# Fitting a minibinder to an ArsR-family regulator

This site on an ArsR-family transcriptional regulator from Actinomycetes mixes oily side chains with acidic and basic ones along its helices. A binder has to shield the nonpolar surface from water without burying unpaired charges.

Target sequence: MSTSGDVTSGTTAGRSYMRPVEMPEPSPDAELDRLFHALSDATRRAMVERLAQGAASVSALAAPFPMSMPAVVQHLAVLERAGVVASQKVGRVRTYRLTPDGTLTARTWLDRHRLHAERALDRLSQHGHRD

Starting minibinder, 82 residues: SKRKKIEAFWKRGEAAKNSPKARDYARERLREAEEQAKASKHPRVFQRYIDQVRNFLKKIKSKELLEILIDVLLAIMIIILQ

A model of the two together, with the target as the first chain:
């Protein structure tokens, strides 16, 4: 029986019948910190620029960089957790690409905090909302 | 309708980041964000994020990284105004 706290940035699943979830929801600061951390490294920025030219497998990404395949995978995991890149597995090959609409990280972050963002936009708008 | 207002805000930013003046747009938004951060409830936190955006703007050359940076800056500005 289980379950428990499933992780979303630190929630844990249980094996006993139920456990209280003590982990907080991801905060806006944590998501922004993750994004800035992902882009703070020059190698990761070069990977983003390479993926801007087209999707690539891990092995194709590794070819122009002087590093091991595990190191490339670690950098890609950091970028993927931050929402900068996404991956898709077709057969045995995992292909990475820039997040499809280029704004997914920021929009996902805003969607999590929609109520606050909507209030801010209402203050900025002269008219807009009429009901 | 609140979703429509958020979508309109992003649509205006999307047009600006596809413009040949996207870097100037980002610089103008950074100045505005800094003024808003000073008046916010968490000025040190937001100033840290604004400083990171400014530093990346100096370092990045690609259009794709600039677009990501503008999206991040706009998200920061929306949160500051809450």
């Amino acid at each position: 029986m289980s379950t428990s706290g499933d992780v979303t940035s630190g929630t844990t699943a249980g094996r006993s019948y139920m456990r209280p979830v003590e982990m907080p929801e991801p905060s806006p600061d944590a998501e922004l910190d993750r994004l800035f951390h992902a882009l703070s490294d020059a190698t990761r920025r070069a990977m983003v620029e390479r993926l801007a030219q087209g999707a690539a497998s891990v092995s194709a990404l590794a070819a122009p960089f002087p590093m091991s395949m595990p190191a490339v995978v670690q950098h890609l995991a950091v970028l993927e957790r931050a929402g900068v890149v996404a991956s898709q597995k077709v057969g045995r090959v995992r292909t990475y690409r820039l997040t499809p609409d280029g704004t997914l990280t920021a929009r996902t972050w805003l969607d999590r905090h929609r109520l606050h963002a909507e209030r801010a936009l209402d203050r900025l708008s002269q008219h807009g909302h009429r009901d | 309708s609140k979703r429509k207002k958020i979508e309109a805000f992003w649509k205006r930013g999307e047009a600006a980041k596809n413009s040949p003046k996207a870097r100037d747009y980002a610089r103008e938004r950074l100045r505005e964000a800094e003024e808003q951060a000073k008046a916010s409830k968490h000025p040190r936190v937001f100033q840290r994020y604004i400083d990171q955006v400014r530093n990346f703007l100096k370092k990045i050359k690609s259009k794709e990284l600039l677009e990501i940076l503008i999206d991040v800056l706009l998200a920061i500005m929306i949160i500051i105004l809450q």

Every structure and every effect on binding described here comes from computation, not experiment. Each round makes substitutions in the current lead, the best binder so far, which meets the target mainly through its helices 1, 3 and 4.

## Helix 4, the tail and flanking contacts

Q: Would swapping the starting design for a variant with lysine 59 to aspartate and glutamine 82 to histidine improve predicted binding?

A: No, it is a setback. Binder Lys59 lies near the like-charged target Arg45, while binder Gln82 hydrogen-bonds to the backbone of target His116. Aspartate might seem a better neighbor for arginine, but the variant cannot be placed reliably, so the cause is unclear.

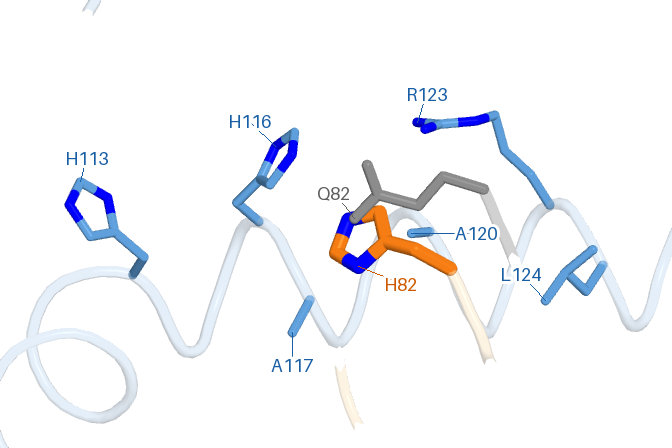
Glutamine 82 to histidine, with the old side chain gray, the new one orange, and target residues including His113, His116 and Ala117 blue. Dashes in these pictures mark polar contacts in a single prediction; the text goes by what most predictions agree on, which may be fewer bonds.

Q: Is the modelled interaction likely to be reinforced by glutamine 82 to methionine?

A: No, it is likely left as is, and the starting design stays. Methionine gives up the hydrogen bond to target His116 and only grazes Leu110. The binder also moves, breaking the salt bridge from its Lys5 to target Asp122.

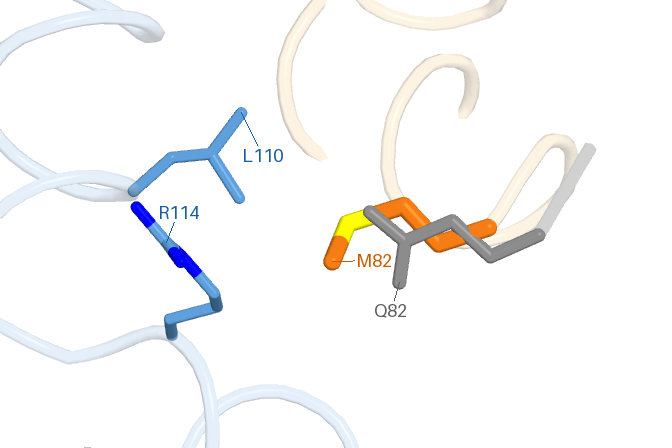
Glutamine 82 to methionine near target Leu110 and Arg114, with the old binder overlaid on the new pose.

Q: Do phenylalanine 9 to tyrosine and isoleucine 79 to leucine impair predicted binding?

A: No, it is left about intact, and neither is kept. Originally, binder Phe9 rests against target Leu121, and binder Ile79 against target Trp109. Both substitutions are conservative, but the variant's placement is too uncertain to show whether those contacts survive.

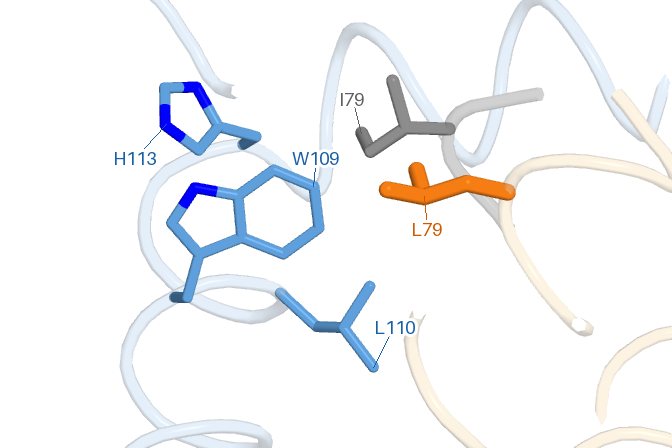
Isoleucine 79 to leucine beside target Trp109, Leu110 and His113.

Q: Would taking valine 72 to isoleucine improve on the current lead?

A: Yes, an improvement is predicted, and Ile72 is carried forward. Both side chains sit against target Leu35 and Phe36. The extra carbon may fill this nonpolar patch more snugly.

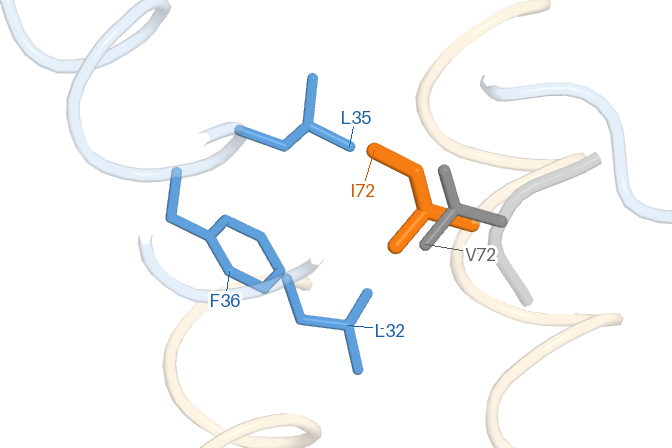
Valine 72 to isoleucine beside target Leu32, Leu35 and Phe36.

Q: With Ile72 in place, is the interaction likely to be reinforced by glutamine 82 to methionine?

A: Yes, a large gain is predicted, and Met82 joins the current lead. Glutamine at this tail position contacts only target His116, whereas methionine also reaches Trp109, Leu110 and Ala117, a surface that plausibly suits a flexible, oily chain. Binder Lys5 and Ile6 also gain backbone hydrogen bonds with target Glu118. The same substitution is neutral alongside Val72, so its value depends on context.

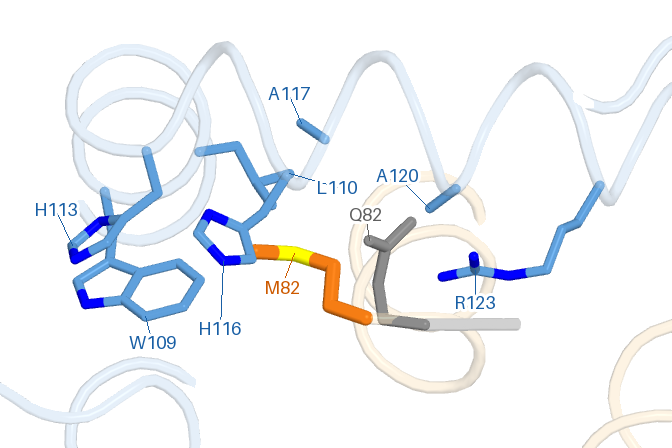
Glutamine 82 to methionine among target Trp109, Leu110, His116 and Ala117.

## Helix 1 and the ends of helix 4

Q: Do lysine 5 to alanine and tryptophan 10 to serine impair predicted binding?

A: Yes, severely. In helix 1, Lys5 forms a salt bridge with target Asp122, and Trp10 lies against target Arg107 and Leu110. Their short replacements hardly reach the target, and binder Glu7 loses its bridge to target Arg114. This round cannot divide the blame.

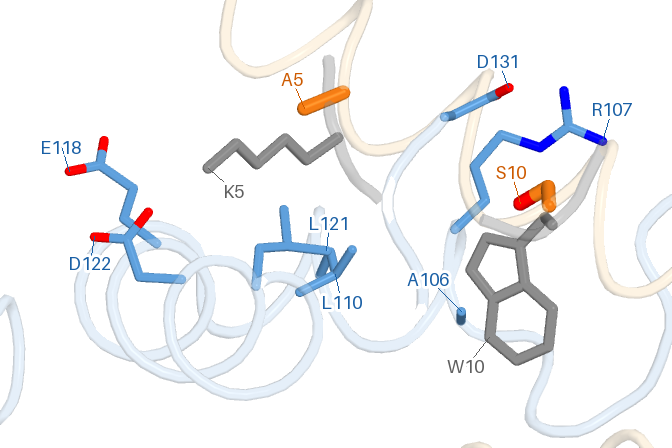
Lysine 5 to alanine and tryptophan 10 to serine, with target Arg107, Leu110, Leu121 and Asp122.

Q: Would trading the current lead for a variant with glutamate 7 to methionine and glutamate 64 to arginine improve predicted binding?

A: No, it is a large setback. Binder Glu7 pairs with target Arg114, though it also lies near the acidic Asp111 and Glu118, and binder Glu64 touches target Ala52. Methionine cannot keep the salt bridge, but with no dependable model of the variant, that explanation is tentative.

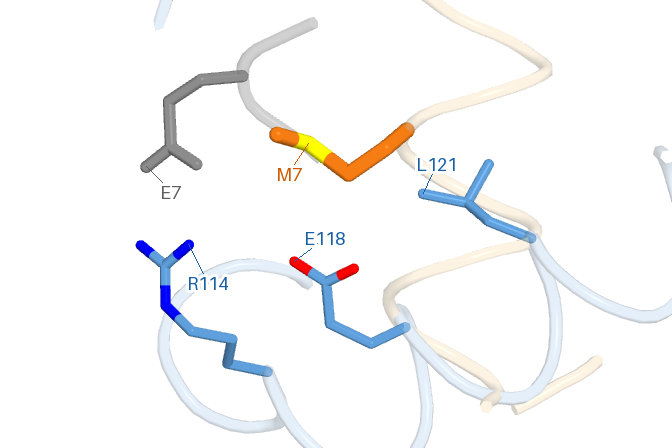
Glutamate 7 to methionine, overlaid on the earlier pose near target Arg114, Glu118 and Leu121.

Q: Is the modelled interaction likely to be reinforced by leucine 81 to phenylalanine?

A: No, it is likely to be badly undermined. At the end of helix 4, Leu81 nestles against target Ala120, Arg123 and Leu124, with a backbone hydrogen bond to Arg123. Phenylalanine holds no consistent contact, and the repositioned binder loses links to target Glu118 and Asp122. The ring may be too bulky here.

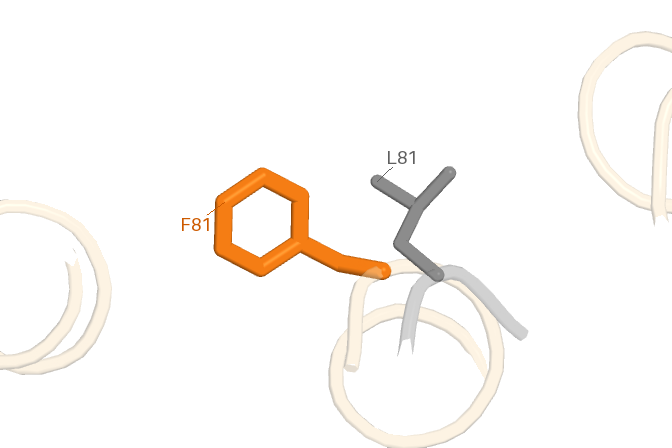
Leucine 81 to phenylalanine, with the old binder overlaid on the new pose.

## The Phe36 patch and the Arg107 edge of the target

Q: Do phenylalanine 56 to leucine and isoleucine 76 to leucine impair predicted binding?

A: No, they improve it, and both enter the current lead. In helix 3, Phe56 contacts target Leu39, while Leu56 meets both Phe36 and Leu39. In helix 4, Ile76 contacts target Leu32 and Phe36, while Leu76 merely brushes Leu32. The pair may fit around target Phe36 better, but neither can be credited alone.

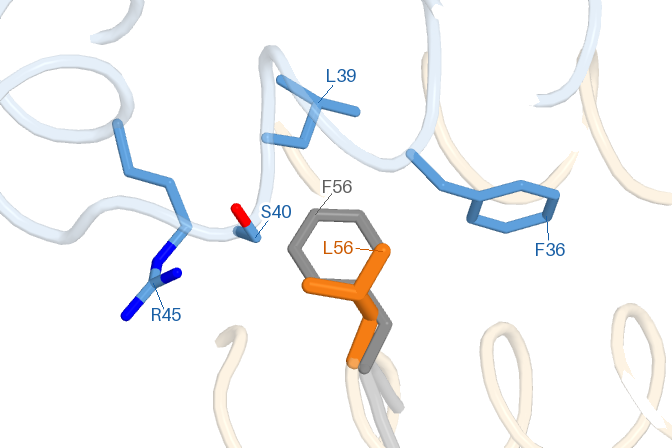
Phenylalanine 56 to leucine beside target Phe36, Leu39, Ser40 and Arg45.

Q: Would taking glutamate 14 to asparagine improve on the current lead?

A: No, the prediction is a lateral change, so Glu14 stays. This helix 1 residue bridges to target Arg107 but also sits near the acidic Asp101. Asparagine engages neither, so the lost attraction and relieved repulsion may cancel.

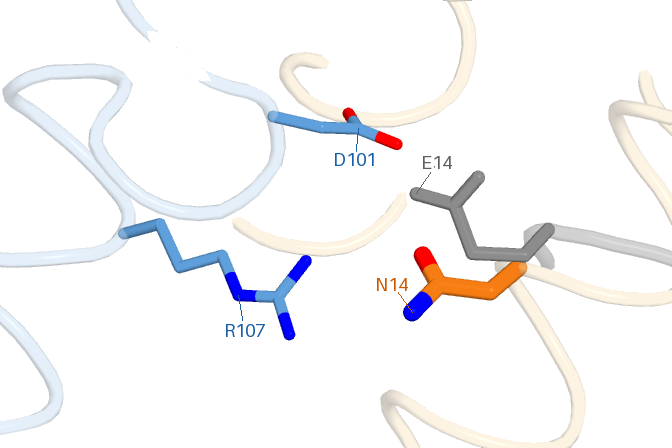
Glutamate 14 to asparagine near target Asp101 and Arg107.

Q: Is the modelled interaction likely to be reinforced by glutamine 52 to valine?

A: No, it is likely undermined. Both side chains touch target Phe36 from helix 3. The bridge from binder Glu14 to target Arg107 disappears, but the previous round loses it without apparent cost, so the contacts do not clearly explain this result.

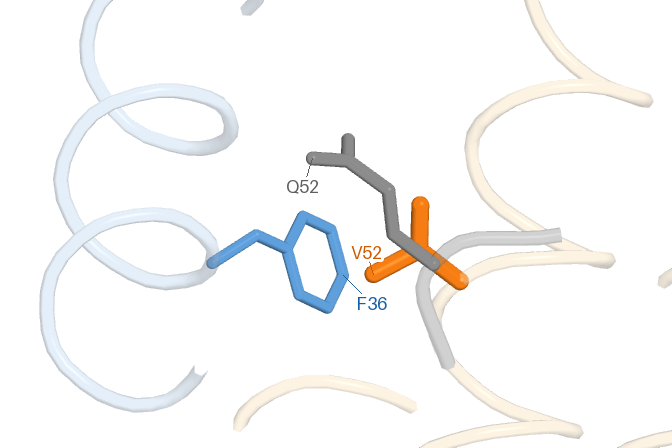
Glutamine 52 to valine beside target Phe36.

Q: Do tyrosine 49 to lysine and lysine 59 to aspartate impair predicted binding?

A: Yes, greatly. From helix 3, Tyr49 lies against target Leu32, Asp33 and Phe36, hydrogen-bonding to Asp33 and the backbone of Asp29. Lysine bridges to Asp33 and still touches Phe36, but loses Leu32 and Asp29. Binder position 59 only skims target Arg45 with either charge. Losing tyrosine is a plausible cause, although Asp59 also features in an earlier setback.

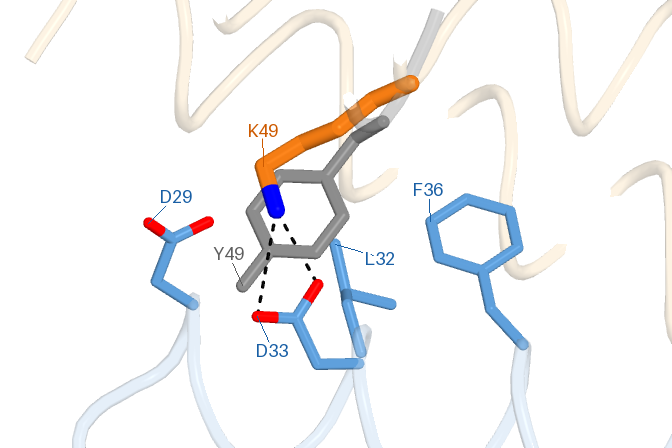
Tyrosine 49 to lysine among target Asp29, Leu32, Asp33 and Phe36.

## Binder position 10 and the faces of helices 3 and 4

Q: Would swapping the current lead for a variant with tryptophan 10 to glutamate and leucine 65 to tryptophan improve predicted binding?

A: No, it is a major setback. Binder Trp10 covers target Arg107 and Leu110, and binder Leu65 fits against target Arg45, Val48 and Glu49. Lost coverage or new crowding could be responsible, but the variant yields no trustworthy arrangement to check.

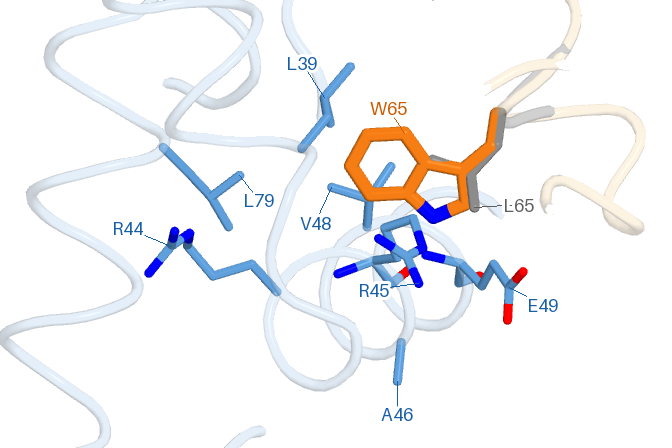
Leucine 65 to tryptophan, overlaid on the earlier pose near target Arg45, Val48 and Glu49.

Q: Is the modelled interaction likely to be reinforced by tryptophan 10 to glutamate and glutamine 52 to tyrosine?

A: No, it is likely much weakened. Binder Glu10 forms a salt bridge with target Arg107 but gives up Leu110, while binder Tyr52 keeps glutamine's contact with target Phe36. The binder settles differently, and its Glu14 loses its own bridge to Arg107. The new charge pair apparently cannot offset these changes.

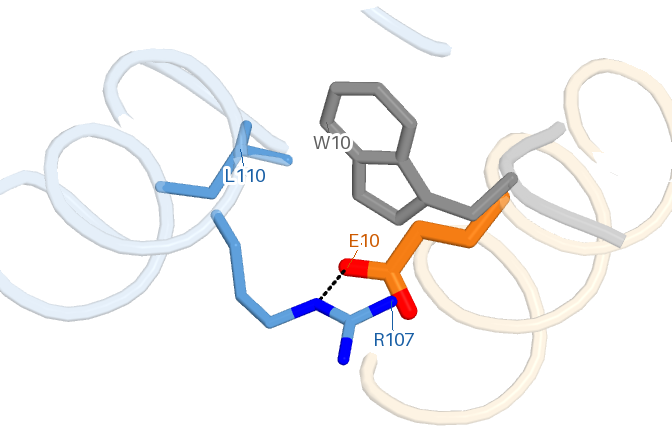
Tryptophan 10 to glutamate beside target Arg107 and Leu110.

Q: Does tryptophan 10 to serine alone impair predicted binding?

A: Yes, it is impaired. Serine makes no lasting contact where tryptophan spans target Arg107 and Leu110, and binder Ile6 loses its backbone hydrogen bond with target Glu118. The broad ring probably supplies useful nonpolar coverage. The larger drop when Ala5 accompanies Ser10 suggests that binder Lys5 also contributes, though those rounds start from different leads.

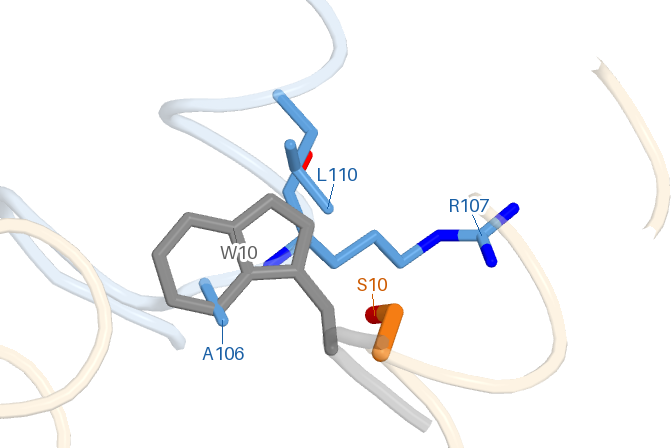
Tryptophan 10 to serine near target Ala106, Arg107 and Leu110, with the old binder overlaid on the new pose.

Q: Would isoleucine 68 to methionine with isoleucine 72 to glutamine improve on the current lead?

A: No, a large setback is predicted. In helix 4, Ile68 lightly contacts target Leu39, Val48 and Val84, while Ile72 sits against target Leu35 and Phe36. A polar amide probably suits that oily patch poorly, but the variant's placement is uncertain and Met68 may share the blame.

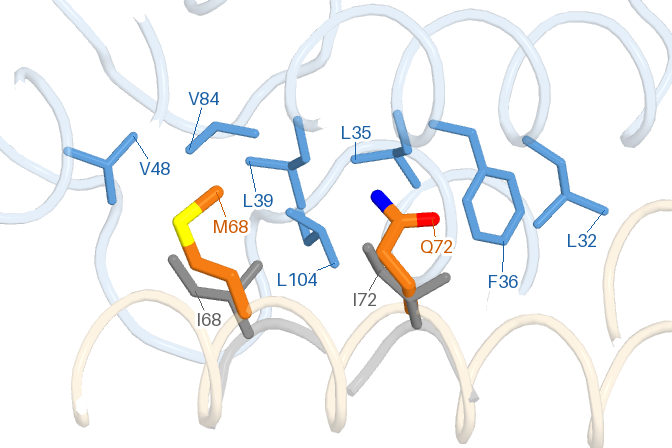
Isoleucine 72 to glutamine and isoleucine 68 to methionine, overlaid on the earlier pose near target Leu35, Phe36, Leu39 and Val48.

## The whole interface

The best design combines phenylalanine 56 to leucine, valine 72 to isoleucine, isoleucine 76 to leucine and glutamine 82 to methionine. Its predicted binding is far better than the start's, and its interface is modelled with confidence.

Final sequence: SKRKKIEAFWKRGEAAKNSPKARDYARERLREAEEQAKASKHPRVFQRYIDQVRNLLKKIKSKELLEILIDILLALMIIILM

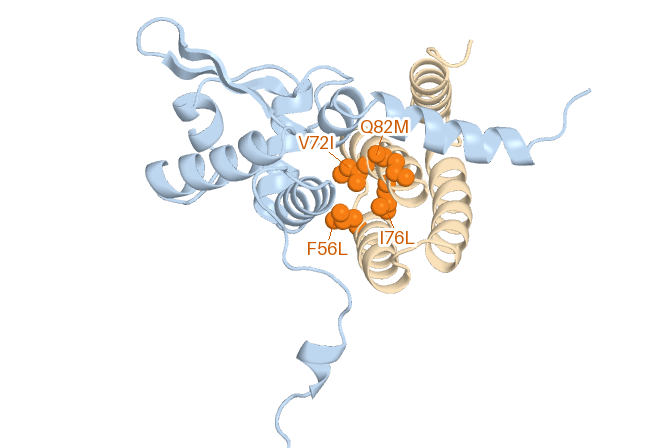
The final complex, with the target pale blue, the binder pale orange and the substituted side chains as orange spheres.

The predictions favor medium-sized aliphatic side chains around target Leu35, Phe36 and Leu39: isoleucine at binder position 72, with leucines at 56 and 76 taken together. Nearby, they favor keeping binder Gln52 and Tyr49, whose ring and hydroxyl combine packing with hydrogen bonding.

Along the target's stretch from Arg107 to Leu124, they favor a broad aromatic side chain at binder position 10, leucine at 81 and, once Ile72 is present, methionine at 82. Binder Lys5 and Glu7 supply complementary charges for target Asp122 and Arg114, though neither is tested alone.

The substitutions to avoid on their own are serine at 10, valine at 52 and phenylalanine at 81. Glutamate at 10, lysine at 49, aspartate at 59, tryptophan at 65 and glutamine at 72 are suspect only from paired changes. Overall, the predictions favor well-fitted nonpolar contact, and neither variant that trades an aromatic ring for a new salt bridge comes out ahead.